Client: The target is an FHA domain-containing protein from Actinomycetes, and the binder is an antibody Fv, numbered sequentially along each chain.
Target sequence: MKSPFDAQPSVTVAGGAAIGRNPASVGGRTPVVIASPGRLLSRTHVLVDVDENGRILVTDADSANGVELDMTPPVQLTPGVPCVIAPGTTLVLGDVRCTIRLV
Starting heavy and light chains: VH: QVQLKESGPGLVAPSQSLSITCTVSGFSLTDYGVSWIRQPPGKGLEWLGVIYSEDVKAYNSAFLSRLSISKDNSKSQVFLKMNSLQTDDTAIYYCVRLVGPNKRVWGAGTTVTVSS VL: DVLMTQTPLSLPVSLGDQASISCRSSQSLLNSKRNHLFEWYLQKPGQSPQLLIYKVSNRASGVPDRFSGSGSGTDFTLKINRVEAEDLGLYYCFQKSGSQYTFGGGTKLEIK

Folding the sequences together gives this model.
Amino acid sequence: MKSPFDAQPSVTVAGGAAIGRNPASVGGRTPVVIASPGRLLSRTHVLVDVDENGRILVTDADSANGVELDMTPPVQLTPGVPCVIAPGTTLVLGDVRCTIRLV
Amino acid sequence: QVQLKESGPGLVAPSQSLSITCTVSGFSLTDYGVSWIRQPPGKGLEWLGVIYSEDVKAYNSAFLSRLSISKDNSKSQVFLKMNSLQTDDTAIYYCVRLVGPNKRVWGAGTTVTVSS
Amino acid sequence: DVLMTQTPLSLPVSLGDQASISCRSSQSLLNSKRNHLFEWYLQKPGQSPQLLIYKVSNRASGVPDRFSGSGSGTDFTLKINRVEAEDLGLYYCFQKSGSQYTFGGGTKLEIK
């Protein structure tokens, strides 16, 4: 299901990703651009990696509005510190939502 | 009444793995996260990581590569596994609920000694 | 990680003195929801740590009013107005403002 703010194509990357409005290639990660109509998404907002053990690591890249995990209760990430998430976890990135899966 | 109780191996040889079980009562692991904290002899408190009410975990970055926290909600148990133990991993290990309406609740701790 | 630097590491006092313990974080603890989840603990010999102050300045139940906490952003202070013998021990600051938590290195409050 999509909303006007979440009407983004799915993006599949082989390694790590840097997600944002205009992300830099951070540490060899693939930049993933997402539209942010309200501009609450930072240029480089969140980093997503998979480690050698298959864990999904998400890191707030010192974003202006933070990274929140959509769970009950919500978890606000500590900037710069990786958090291990389950596949299918949704990230709240300002005015944008991203669901992370392994394929 | 909210309680947490650690059960660990006591003595472990260097280079081996540590496994500690935290059994909780008086609350559900689907409602509150549980943290692991250790204190080496004569030293300060060191937060190791947390497992949240869902399967989300955060770790002290110094331990990210060798520490794993997991749980079994139906058994009310939280598990700590730490690989590649060295003698400076000797400590009292606590499981702790740091959030909730009734206060911060600490287990009594279990002493782990890493020695040949 | 958010580093929490406590000073001093050792604070020798006479009973009745005022004591002040400082804690500085490597990044602001004020998150986008305007929360400071910053705490002070006291660990007496042979005991688990006990909560003194939560949310920067709120005394936990049973904590005497000679304890007060203050601060914001990166700089936090615990004050003890007239030190009593039962106040001696190890003091820790602690942040849990995000997904990752950190203790300060500790301050030993002890008799001169």
Both the complexes and the binding outcomes discussed here are computed predictions, not laboratory measurements. Trial 1 makes one mutation in CDR-H2, heavy Y59T. How does it compare with the baseline?

Consultant: It ranks far lower in the predictions, so the starting design remains the baseline. Heavy Y59 packs against target V84, and with T59 the model no longer settles on a reliable placement. A likely reason is size: threonine is much smaller than tyrosine and has no aromatic ring to cover the valine.

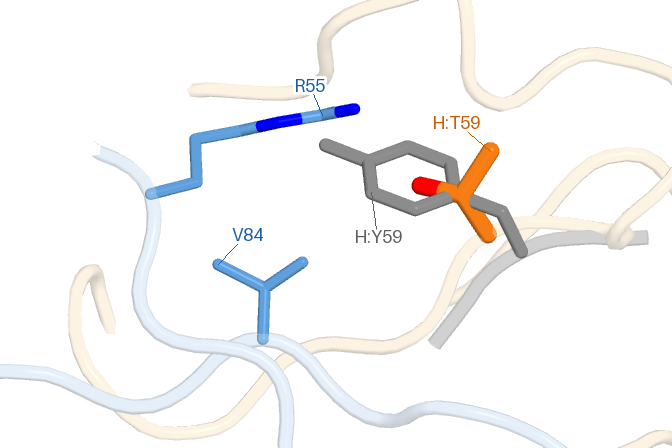
Heavy Y59T laid onto the earlier design's pose, with the old side chain in gray, the new one in orange and target residues R55 and V84 in blue. Each close-up shows one of several predicted models, with close polar atoms joined by dashes; some don't hold up in repeat predictions, and the text doesn't count them.

Client: Trial 2 moves along the same loop to heavy S53D. What does the added charge do?

Consultant: It is predicted to be very harmful, and the baseline is unchanged. Heavy S53 only grazes target M71, T72 and P73, so little direct contact is at stake, yet the modelled interface becomes uncertain with D53. One possible reason is charge: the aspartate sits beside heavy E54 and D55, adding a third negative side chain in a row.

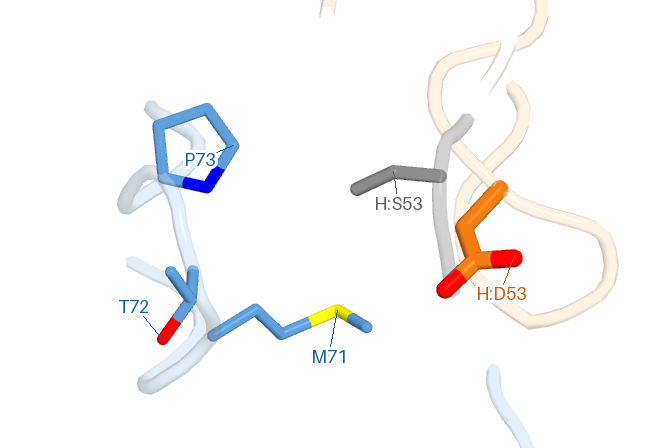
Heavy S53D, shown with target residues M71, T72 and P73.

Client: Trial 3 pairs heavy Y59W with light Q27Y in CDR-L1. Do two larger aromatics help?

Consultant: The pair is expected to be a far weaker binder, and the baseline stays. Heavy Y59 had its packing on target V84, while light Q27 had only a marginal contact with target P79. Neither replacement is placed with confidence. Tryptophan may be too bulky for the space tyrosine fills, but the two mutations came together, so the fault can't be assigned.

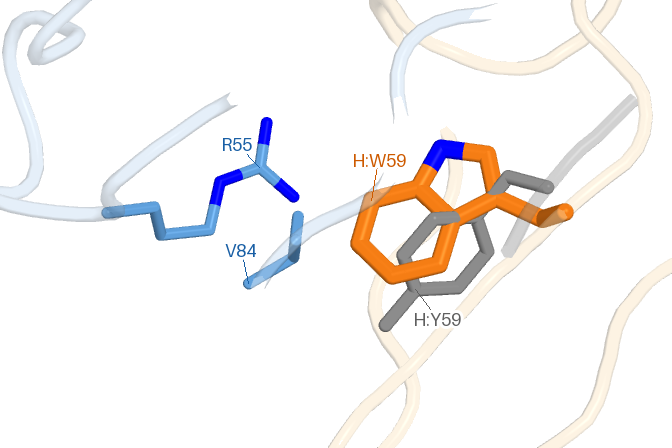
Heavy Y59W, shown with target residues R55 and V84.

Client: Trial 4 joins two CDR-H2 mutations, heavy K57L + Y59Q. What happens?

Consultant: The double mutant ranks far lower, and the baseline holds. Heavy K57 pairs with target V84 backbone to backbone, and heavy Y59 packs on that same valine. Neither contact can be relied on in the new model. Glutamine is polar and not aromatic, a poor match for valine, though this trial can't separate its effect from that of L57.

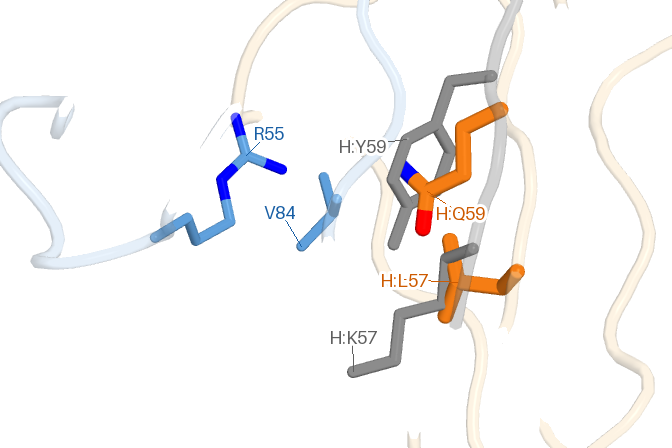
Heavy K57L and Y59Q laid onto the earlier design's pose, with target residues R55 and V84.

Client: Trial 5 is heavy E54W + K57M, again in CDR-H2. Better or worse than the baseline?

Consultant: Worse, by a plain margin, so neither mutation is kept. Heavy E54 packs on target M71, and heavy K57 supplies the backbone pairing with target V84; the model gives no dependable position for W54 or M57. The large tryptophan may not fit where glutamate lay, but the share of each mutation is unknown.

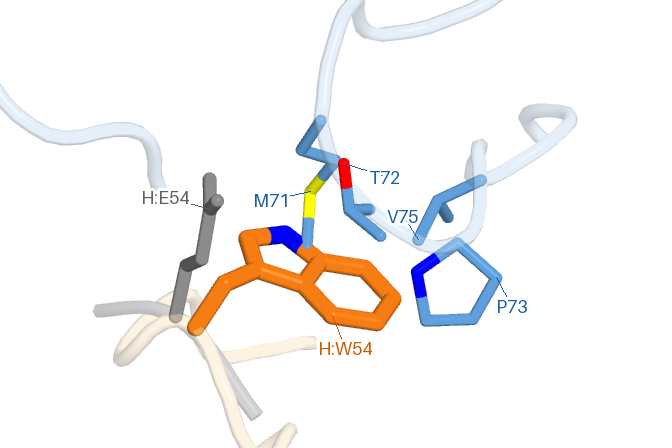
Heavy E54W laid onto the earlier design's pose, with target residues M71, T72, P73 and V75.

Client: Trial 6 turns to CDR-L3 with light S99T, a small change. Does it register?

Consultant: It ranks higher, and light T99 joins the baseline. Light S99 packs on target L77, hydrogen-bonds T78 through both its backbone and its side chain, and pairs with the Q76 backbone. T99 keeps everything except the Q76 pairing, while heavy Y52 gains packing on target M71. Threonine keeps serine's hydroxyl and adds a methyl group, which may suit this partly greasy spot, although T99 itself shows no new contact to prove it.

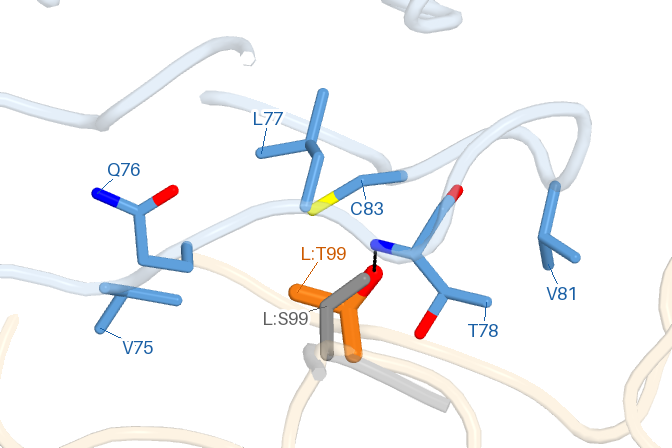
Light S99T, shown with target residues V75, Q76, L77, T78, V81 and C83.

Client: With T99 in place, trial 7 tests heavy Y52F + V56L. How does this CDR-H2 pair do?

Consultant: It is predicted to be very harmful, so the baseline keeps Y52 and V56. Heavy Y52 packs on target M71 and V75, and heavy V56 on target L69 and M71. Both new side chains are hydrophobic, yet neither is placed reliably. Leucine's different size and shape could disturb the packing, but the pair alone doesn't show which mutation matters.

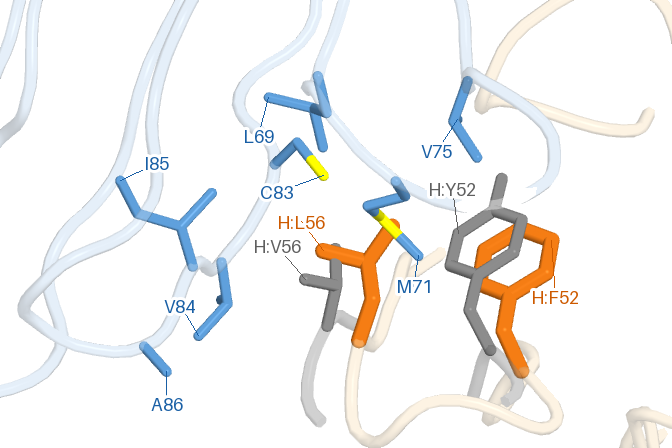
Heavy Y52F and V56L, shown with target residues L69, M71, V75, C83, V84, I85 and A86.

Client: Trial 8 brings back S53D, now with heavy D55R. Does the arginine offset the added acid?

Consultant: No. The pair ranks far lower, and the baseline is unchanged. Heavy S53 lightly meets target T72, and heavy D55 lies at the edge of target I85 and A86; the model can't place either replacement securely. S53D also did badly alone in trial 2, so this result says little about D55R itself.

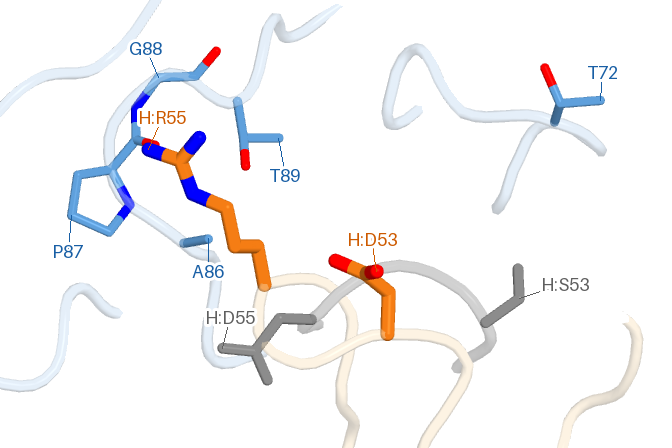
Heavy S53D and D55R laid onto the earlier design's pose, with target residues T72, A86, P87, G88 and T89.

Client: Trial 9 is heavy Y52R by itself. Can a long, charged side chain serve here?

Consultant: It is expected to be a far weaker binder, and Y52 stays. The tyrosine's packing on target M71 and V75 has no trustworthy counterpart in the R52 model. The likely reason is charge: arginine is poorly suited to lying against two hydrophobic residues.

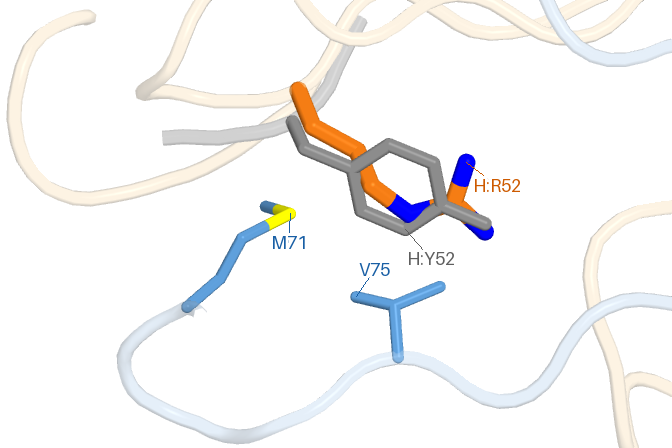
Heavy Y52R, shown with target residues M71 and V75.

Client: Trial 10 tries heavy Y52E + D55Y, moving the acid and the aromatic to new positions. What is the outcome?

Consultant: It ranks far lower, and the baseline stands. The aromatic packing of heavy Y52 on target M71 and V75 is no longer supported, nor is the slight contact of heavy D55 with target I85 and A86. A negative charge facing methionine and valine is a plausible cause, but D55Y may contribute too.

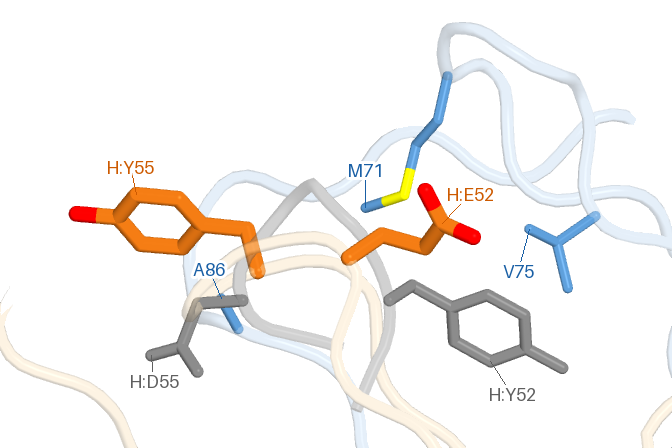
Heavy Y52E and D55Y, shown with target residues M71, V75 and A86.

Client: Trial 11 works on the light chain, with Q27W + T99I. Does more hydrophobic surface pay off?

Consultant: It is predicted to be very harmful, so Q27 and T99 remain. Light T99 packs on target L77 and holds T78 through its backbone and its hydroxyl; light Q27 only skims target P79. The pose becomes unreliable at both positions. Isoleucine has no hydroxyl, so it can't make the side-chain hydrogen bond to T78, though Q27W could also be responsible.

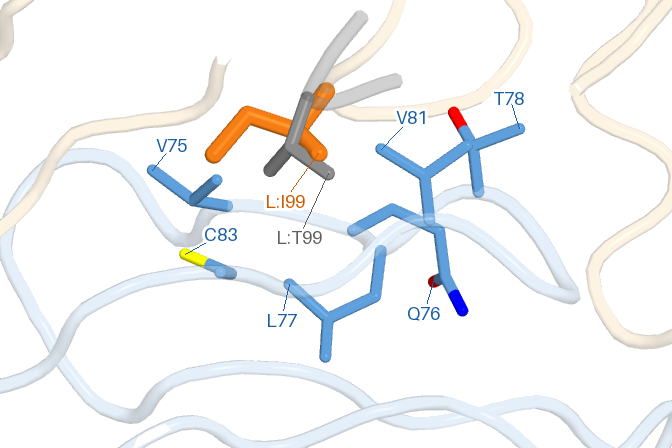
Light T99I, shown with target residues V75, Q76, L77, T78, V81 and C83.

Client: Trial 12 isolates position 55 with heavy D55H. Is it tolerated?

Consultant: Not in the predictions: it ranks far lower, and D55 is kept. The aspartate makes only fleeting contact with target I85 and A86, and H55 gets no firm placement. Such a thin contact doesn't account for so large a drop.

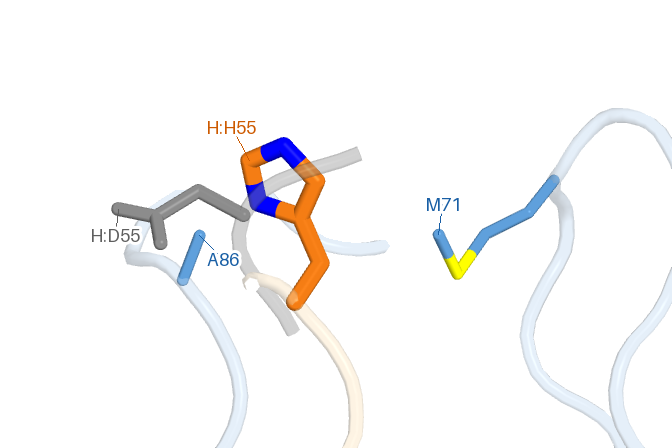
Heavy D55H, shown with target residues M71 and A86.

Client: Trial 13 returns to position 59 with heavy Y59M. Can a flexible hydrophobic side chain replace the tyrosine?

Consultant: It is expected to bind far more weakly, and the baseline keeps Y59. Its packing on target V84 isn't recovered in any confident model. Methionine is hydrophobic and fairly long, so those traits alone seem insufficient; it lacks tyrosine's ring and hydroxyl.

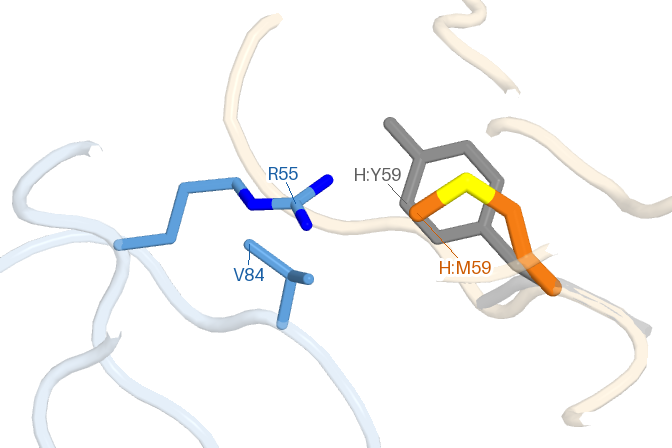
Heavy Y59M, shown with target residues R55 and V84.

Client: Trial 14 is heavy E54D, which keeps the charge. How much does it change?

Consultant: A great deal: it ranks far lower, and E54 stays. Heavy E54 packs on target M71, a contact the D54 model doesn't reliably reproduce. Because the charge is the same, the shorter side chain is the likely problem.

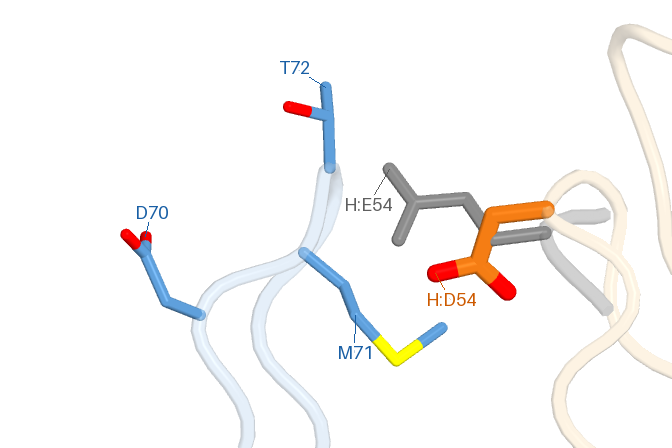
Heavy E54D laid onto the earlier design's pose, with target residues D70, M71 and T72.

Client: Trial 15 puts a hydrophobic residue at position 55, heavy D55L. Does it suit nearby I85 and A86?

Consultant: The predictions say no, by a large margin, and the baseline is unchanged. D55 has only a peripheral contact with those target residues, and L55 doesn't settle into a confident one. Greasy neighbors are evidently not enough, and the contacts leave the size of the loss unexplained.

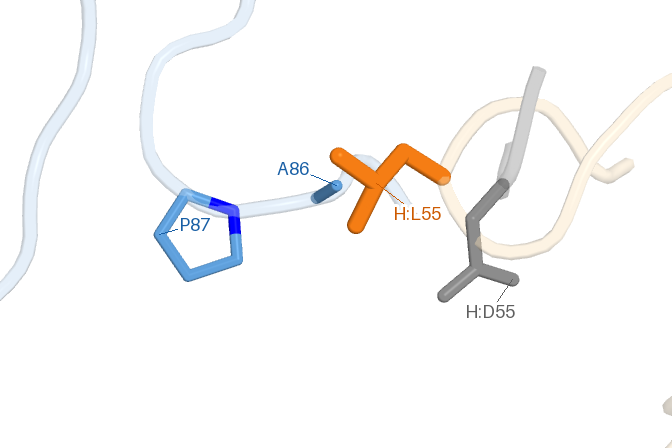
Heavy D55L laid onto the earlier design's pose, with target residues A86 and P87.

Client: Trial 16 tests heavy Y52I. Will an aliphatic side chain do beside M71 and V75?

Consultant: It is predicted to be very harmful, so Y52 remains. The model loses its certainty about the packing on those two target residues. Isoleucine is hydrophobic but smaller and not aromatic, which suggests that the ring matters.

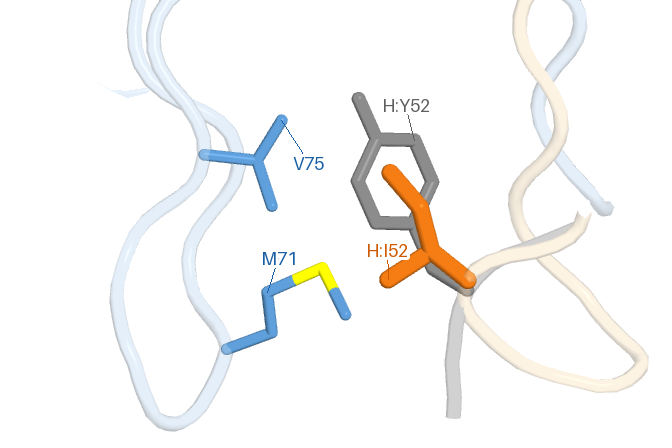
Heavy Y52I, shown with target residues M71 and V75.

Client: Trial 17 keeps the ring and removes only the hydroxyl, with heavy Y52F alone. What changes?

Consultant: Almost nothing: it ranks level with the baseline, which keeps Y52. F52 still packs on target M71 and V75, and heavy K57 gains packing on target V84. The hydroxyl therefore seems dispensable. This also suggests that trial 7 failed because of V56L, or its combination with Y52F, rather than Y52F alone.

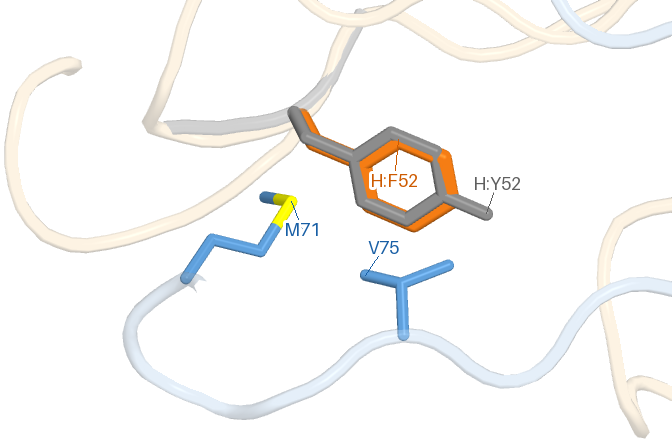
Heavy Y52F, shown with target residues M71 and V75.

Client: Trial 18 combines heavy K57I with light S32K in CDR-L1. Where does it rank?

Consultant: Far higher, and both mutations enter the baseline. Heavy I57 keeps the backbone pairing with target V84 and adds side-chain packing on it, a natural match between hydrophobic groups. Light S32 had no steady contact, whereas K32 hydrogen-bonds to the backbone of target N65. Nearby, heavy Y59 exchanges its V84 packing for a hydrogen bond to target R55, heavy S61 gains packing on V81, and heavy L64 loses its backbone bond to R55. How much each mutation contributes is unresolved.

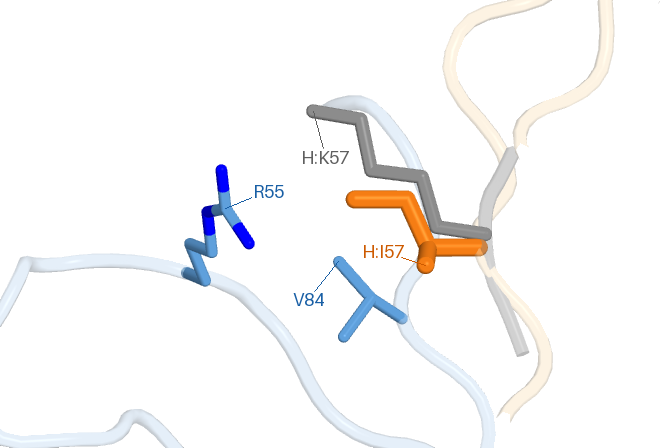
Heavy K57I, shown with target residues R55 and V84.

Client: Which design is best overall, and what does this target want from a binder?

Consultant: The best is the starting antibody with light S99T, heavy K57I and light S32K, predicted to rank far above the start.
Final heavy and light chains: VH: QVQLKESGPGLVAPSQSLSITCTVSGFSLTDYGVSWIRQPPGKGLEWLGVIYSEDVIAYNSAFLSRLSISKDNSKSQVFLKMNSLQTDDTAIYYCVRLVGPNKRVWGAGTTVTVSS VL: DVLMTQTPLSLPVSLGDQASISCRSSQSLLNKKRNHLFEWYLQKPGQSPQLLIYKVSNRASGVPDRFSGSGSGTDFTLKINRVEAEDLGLYYCFQKSGTQYTFGGGTKLEIK

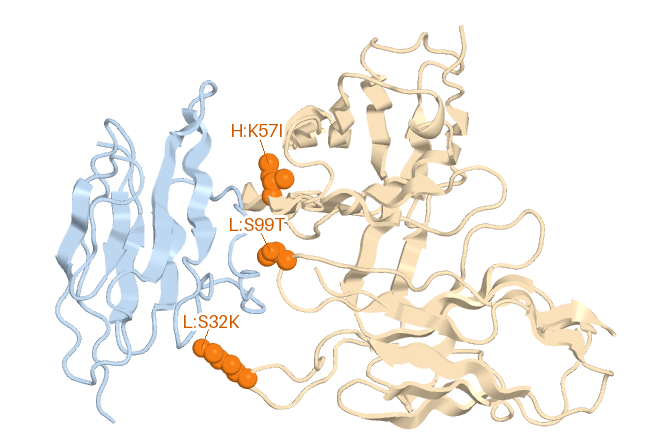
The whole final complex, with the target in pale blue, the binder in pale orange and the side chains that differ from the start as orange spheres.

The predictions favor a CDR-H2 that lays hydrophobic side chains along the target's L69, M71, V75 and V84. Heavy 52 needs an aromatic ring: phenylalanine matches tyrosine, while arginine and isoleucine fail alone. Heavy V56 is best left as it is, though leucine was tried only in a pair. Heavy 57 seems to suit isoleucine, which packs on V84 while its backbone pairs there; leucine and methionine appeared only in failed pairs, so they aren't ruled out.

Heavy 59 favors tyrosine, which can pack on V84 or bond to R55; threonine and methionine both fail alone. Heavy 54 favors glutamate, since even aspartate is predicted to do badly. Heavy S53 should not become aspartate, and D55 is best kept, despite their slight contacts.

On the light chain, position 99 wants a small side chain with a hydroxyl, threonine above serine, to meet L77 and T78. A lysine at 32 can reach N65, though its separate value is untested. Large aromatics at light 27 have appeared only in failed pairs, so they carry risk rather than a clear verdict.